Side-chain changes in a minibinder against a DUF2087 protein

The target, a DUF2087 domain-containing protein from Actinomycetes: MTTDHDFKQLVRARMRETGENYTTALMALRDDVAYREAEREQHRIVARWFDDGRLRDMPARRAVRAAVLLEVLSRFEPGRRYREREVTALLSTVYADHAWLRRLLVEHDYLERADGEYWVVTTPPVREGQRLTQETPAWELAWLPRFITRGTR

The starting binder, 80 residues long: QQSAAELQAQLKRIKAVYNSLIAEFKQLQKIIKASGGKDKDAIARLKKVDRYISLQRKRIRFYHIFIQQAKEREAAAAQQ

A model of the two together, with the target as the first chain:
């Protein structure tokens, strides 16, 4: 755990590297800490549930399941339209029941579909109340908005 | 692609969630203080809520970007 003294030194180091004032560097560093904590949590889940890029089994806990789905989503290209055959080809490399996996991605608001095509959601889903804190992994909040912006042109 | 108006409505909902998390954080602080620091469940909940507050603040910033992009698209379309 970083002490208060150590944290202030990190802020000052960031100021030297970036030219930011203290307040700007402080807020950026706090945001980085929250992101890295979410990332470590996601990494542990991926390590537990995937083997050589393949999903071993589907977790029962909703938050863990959503985190698994985010890992699968990361293999899609934001901004690209996929035909169902292309989605099937991608998902079949991940899990045997690729149709169920596809349905879960749509049901969790990670993929959108229309007219036989699928694409990565263009805005993050809004999560509220207990669903946010009990069923939504921190990685969705930390990563998904950034991932989505990679597809905007 | 969602309209700027639709994104603004979503941002309003996201801000309401953020404010709800802030309110819960304050209530948990009162509970923990009243227990003399002994309510382990409240302490664990406080840490989680605090983390989600930070992440929601970041999402609010991303939504301002999405809204600006939508406004630019709509302005360009109106020039056609």
């Amino acid at each position: 755990m970083t002490t208060d003294h150590d944290f202030k030194q990190l802020v000052r180091a960031r100021m030297r590297e970036t030219g930011e004032n203290y307040t700007t560097a402080l807020m950026a560093l706090r945001d980085d800490v929250a992101y890295r904590e979410a990332e470590r949590e996601q990494h542990r889940i991926v390590a537990r549930w995937f083997d050589d890029g393949r999903l071993r089994d589907m977790p029962a806990r909703r938050a863990v399941r959503a985190a698994v789905l985010l890992e699968v989503l990361s293999r899609f290209e934001p901004g690209r339209r996929y035909r169902e055959r292309e989605v099937t080809a991608l998902l079949s490399t991940v899990y045997a029941d690729h149709a169920w996996l596809r349905r879960l991605l749509v049901e969790h608001d990670y993929l959108e579909r229309a007219d036989g095509e699928y694409w990565v959601v263009t805005t993050p889903p809004v999560r509220e109340g207990q669903r946010l804190t009990q069923e939504t992994p921190a990685w969705e909040l930390a990563w998904l908005p950034r991932f989505i912006t990679r597809g905007t042109r | 692609q969602q309209s700027a108006a639709e994104l603004q409505a979503q941002l309003k909902r996201i801000k309401a969630v953020y404010n709800s998390l802030i309110a819960e954080f304050k209530q948990l602080q009162k509970i923990i203080k009243a227990s003399g620091g002994k309510d382990k469940d409240a302490i664990a909940r406080l840490k989680k809520v605090d983390r989600y507050i930070s992440l929601q603040r970041k999402r609010i910033r991303f939504y301002h970007i999405f809204i600006q992009q939508a406004k630019e698209r709509e302005a360009a379309a109106a020039q056609q």

The site combines the target's loop from T122 to G129, a largely nonpolar stretch from L132 to T149, and a helical face bearing D31 and E41. The binder's first helix follows the loop, and its second covers most of the rest. All structures and outcomes here are computed, and none comes from an experiment. Each variant alters the parent sequence, meaning the best design so far.

Binder Q2, in the N-terminal loop, hydrogen-bonds to target T123. Would Q2T compromise the binder's hold? Probably not; the predicted hold is about the same, and the parent sequence stays. Threonine only grazes target T122 and T123, suggesting that the original bond is worth little.

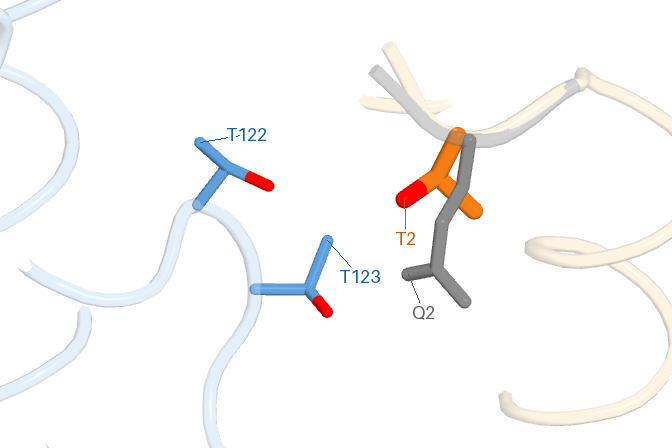
Q2T beside target T122 and T123, with the old side chain gray, the new one orange and target residues blue. Throughout, dashed lines are the polar contacts of just the one model drawn; the text follows the consensus of the predictions, so the two can differ.

Binder L55, in the second helix, rests against target A34, A138, L141 and A142. Where does L55N land relative to the parent sequence? Far below it in the predictions. No reliable bound arrangement emerges, but a polar amide would plausibly suit this nonpolar patch poorly, shedding water without finding partners.

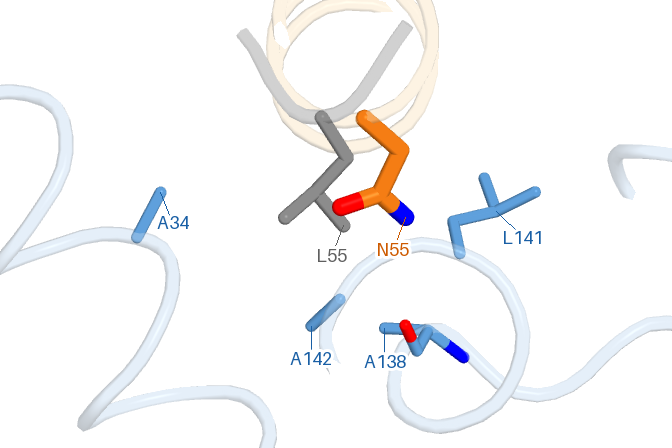
L55N laid onto the earlier design's pose, with target A34, A138, L141 and A142.

Further along that helix, F62 lies against target P145, R146 and T149. What is F62Y likely to do to binding? It is predicted to enhance it, and this variant becomes the parent sequence. Tyrosine keeps the same neighbors. Its hydroxyl may suit their partly polar character, though no new contact explains the gain.

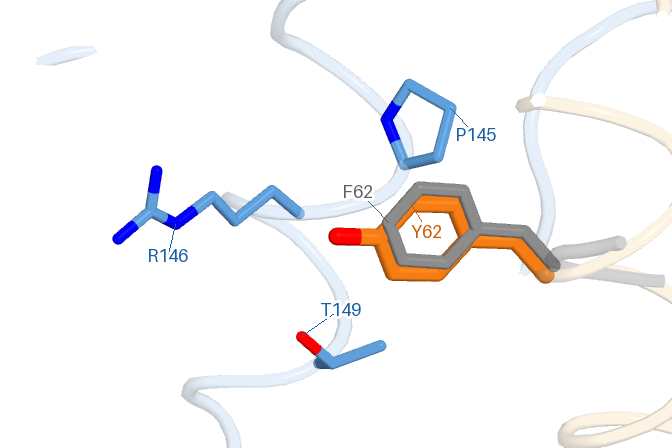
F62Y with target P145, R146 and T149.

Binder R45, in the second helix, both hydrogen-bonds to and presses against target T133. Is R45E affinity-enhancing, affinity-reducing or neutral? Affinity-reducing, as modelled, so arginine stays. Glutamate keeps a hydrogen bond but loses the packing, so its shorter reach or reversed charge may be responsible.

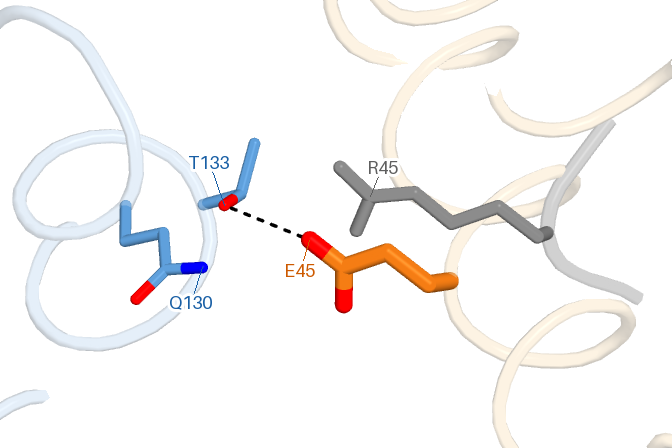
R45E with target Q130 and T133.

The second helix's Y52 nestles among target L132, T133, A138 and L141, and hydrogen-bonds to the backbone of T136 and A138. Is Y52F a stronger binder than the parent sequence, or a weaker one? A weaker one, by prediction. Phenylalanine retains only target L132 and L141, which suggests that the hydroxyl's bonds seat the ring.

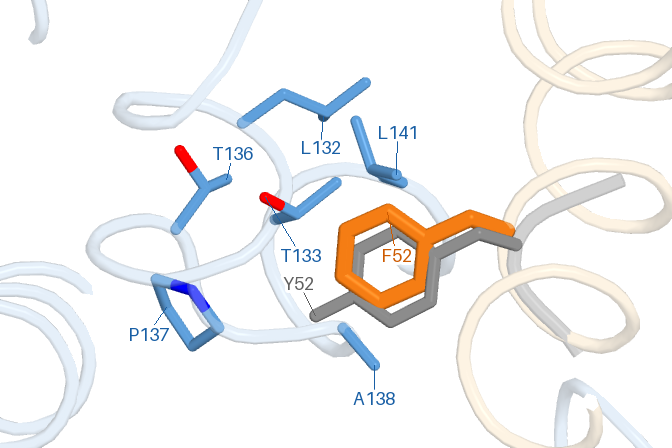
Y52F with target L132, T136, A138 and L141.

In the current parent sequence, L21 of the first helix just brushes target L132 and T133. Does L21Y make the association less stable? Yes, it is predicted to be far less stable. Tyrosine packs against target L132, but binder V17 loses contact with target E128, and target T133 loses a hydrogen bond from binder R45 and packing from K48. The large ring may push these neighbors out of place.

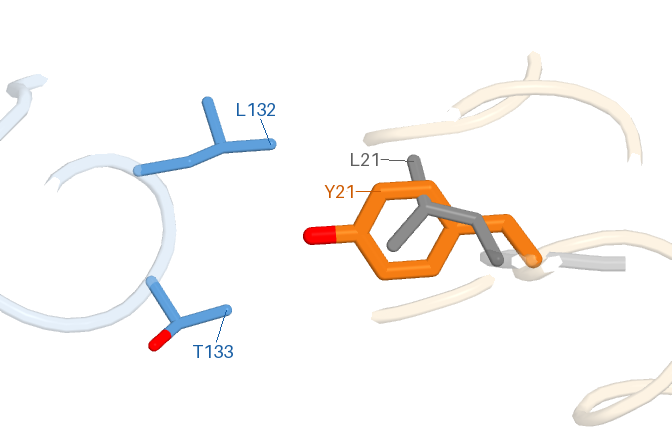
L21Y with target L132 and T133.

Would Y52M, replacing the ring that packs around target L132 and L141 and bonds to the nearby backbone, compromise the hold? Yes, the modelled hold loosens. Methionine still reaches both leucines but makes neither backbone bond, so nonpolar contact alone again appears insufficient.

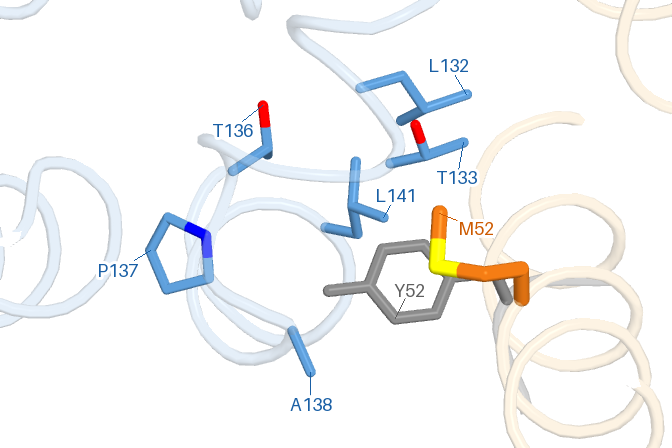
Y52M with target L132, T136, A138 and L141.

Binder Y62 covers target P145, R146 and T149. Where does Y62E land against the parent sequence? Below it, as computed. Glutamate forms a salt bridge with target R146 but gives up P145 and T149, and contacts shift elsewhere. An ion pair apparently cannot replace the ring's broad packing.

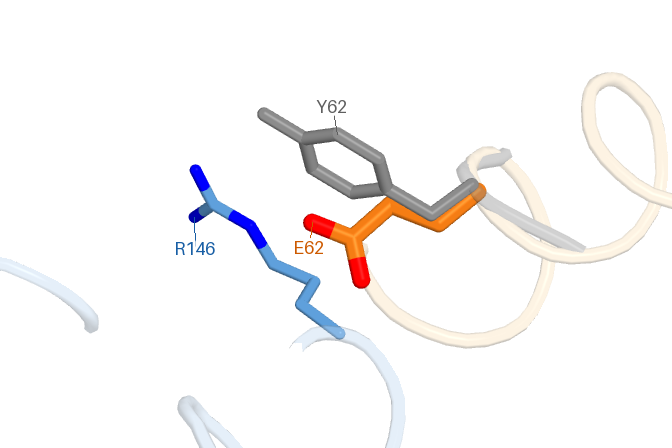
Y62E with target R146, the old binder laid onto the new pose.

What is L21V likely to do to binding, given leucine's light contact with target L132 and T133? It is expected to diminish it. Valine skims target L132, while binder Q10 and K48 lose their packing against target V126 and T133, respectively. Valine's beta branching, which helices tend to disfavor, may contribute.

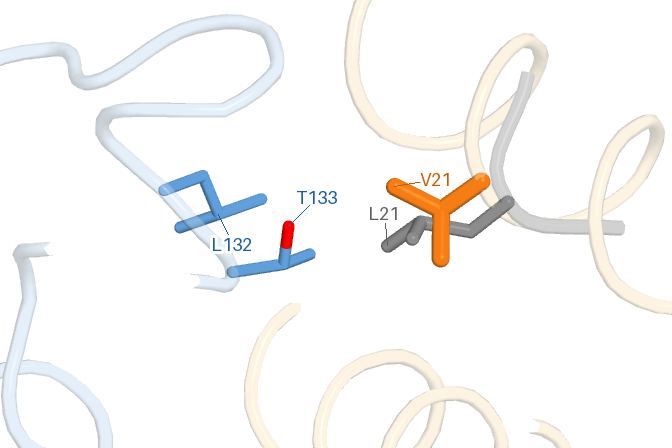
L21V with target L132 and T133.

L21S puts a small polar residue at the same spot beside target L132 and T133. Does it enhance affinity, reduce it or leave it alone? The prediction is neutral, and leucine is kept. Serine hardly meets target L132, and several binder contacts with the target loop lapse without evident cost. Position 21 seems not to need nonpolar bulk.

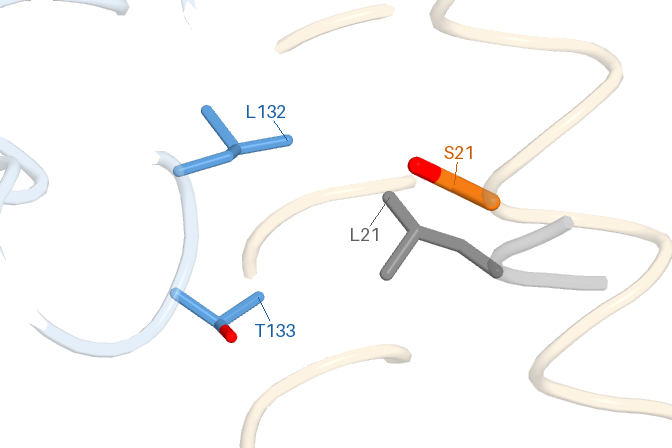
L21S with target L132 and T133.

Y52A trims the tyrosine that spans target L132 to L141 down to a methyl group. Does the association become less stable? Yes, much less stable in the model. Alanine makes no lasting contact, and binder K48 also lets go of target T133. Losing both packing and backbone bonds probably explains why this costs more than Y52F or Y52M.

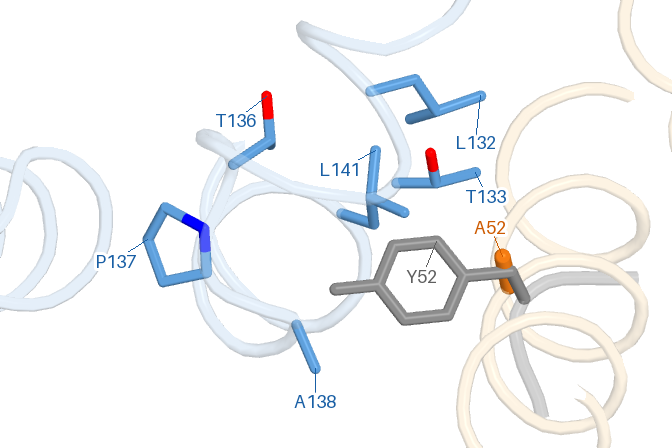
Y52A with target L132, T133, T136, A138 and L141.

Would Q2S, shortening the residue that hydrogen-bonds to target T123, weaken the hold? That is unlikely; the computed hold is similar, and glutamine stays. Serine makes only glancing contact with T123, again suggesting a dispensable bond.

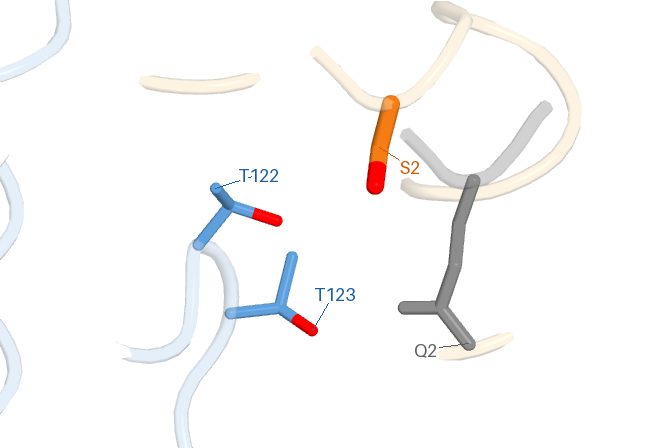
Q2S with target T122 and T123.

Binder Q56, in the second helix, scarcely reaches target L132 and L141. Where does Q56F fall relative to the parent sequence? Below it, by prediction. The ring packs against both leucines, but binder Y52 loses its bond to target A138, and binder Y62 its contact with target T149. The added bulk may unsettle more valuable interactions.

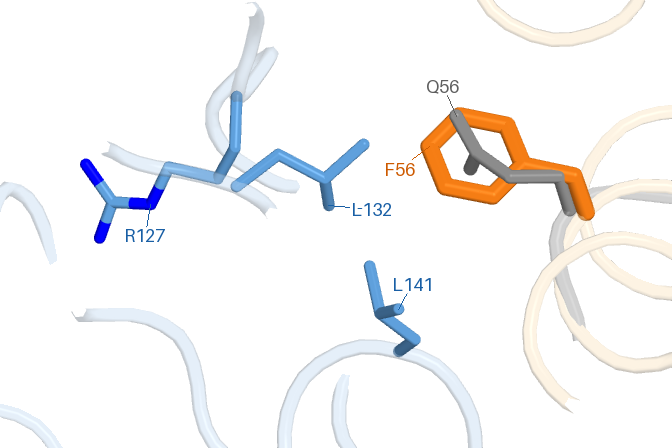
Q56F with target R127, L132 and L141.

Nearby, binder K58 makes only faint contact with target Y35. What should K58I do to binding? The model says it enhances it, and the mutation is carried forward. Isoleucine packs against target D31, which also gains a hydrogen bond from binder S54 and packing from R57. A compact nonpolar side chain may let this part of the helix settle closer.

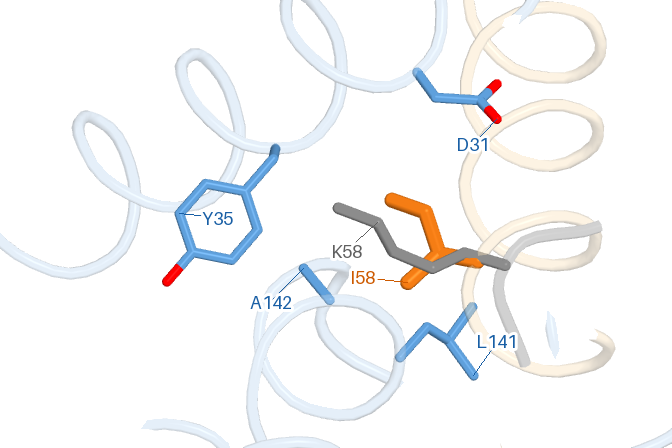
K58I with target D31, Y35, L141 and A142.

In this new parent sequence, L21 packs against target L132. How should L21H be classified for affinity? As predicted to be neutral, so leucine remains. Histidine only grazes L132, and binder V17 and R45 lose contacts with target E128 and T133. Similar losses accompany L21Y, so they cannot alone explain that variant's large drop.

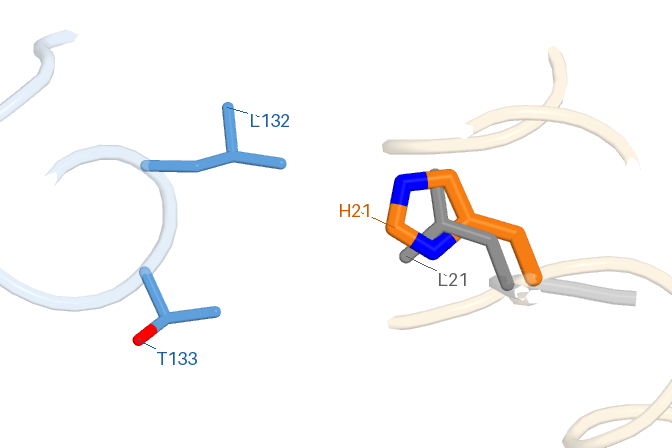
L21H with target L132 and T133.

Binder Y63, in the second helix, leans on target P124 and hydrogen-bonds to its backbone. Is Y63Q a stronger binder or a weaker one? A stronger one, as computed, and it becomes the parent sequence. Glutamine has no persistent target contact. Binder R13 gains packing with target E128 and binder F66 with target T123, while binder R59 loses its backbone bond to target P125. Removing the ring may let the target loop fit better.

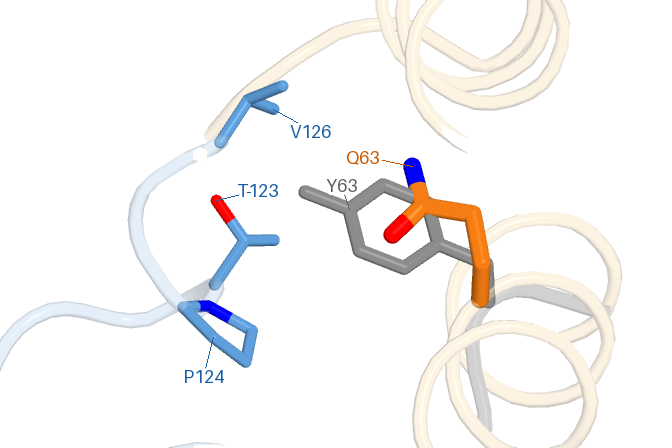
Y63Q with target T123, P124 and V126.

Binder S54, midway along the second helix, touches and hydrogen-bonds to target D31. Does S54P destabilize the association? No, predicted stability is about the same, and serine is kept. Proline packs against target D31 and A34, perhaps offsetting the loss of serine's bond and of binder Y52's bond to target A138.

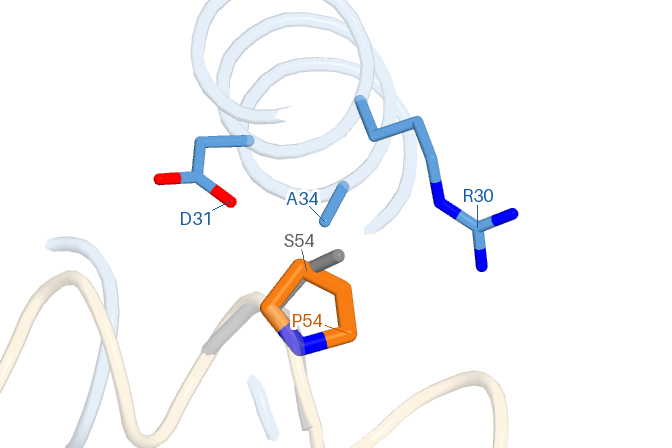
S54P with target R30, D31 and A34.

The best design overall is K58I/F62Y/Y63Q, predicted to bind far better than the start: QQSAAELQAQLKRIKAVYNSLIAEFKQLQKIIKASGGKDKDAIARLKKVDRYISLQRIRIRYQHIFIQQAKEREAAAAQQ

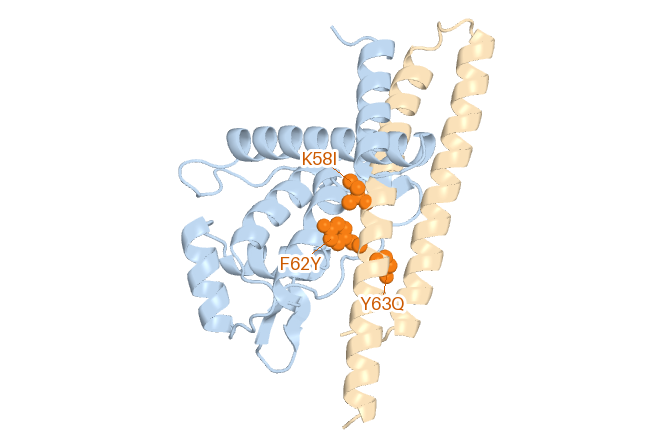
The final complex, with the target pale blue, the binder pale orange and side chains that differ from the start as orange spheres.

The predictions favor an interface built on the binder's second helix. They call for leucine at 55 against the target's alanine and leucine patch, and tyrosine at 52 to combine packing with backbone hydrogen bonds. They also prefer an aromatic ring at 62, tyrosine over phenylalanine, along with isoleucine over lysine at 58, glutamine over tyrosine at 63, and arginine over glutamate at 45.

Binder position 2 tolerates small polar residues, 54 accepts proline, and 21 accepts serine or histidine. The predictions disfavor asparagine at 55, each replacement tried for Y52, glutamate at 62, valine at 21, and large rings such as tyrosine at 21 or phenylalanine at 56, whose added packing comes with lost contacts elsewhere.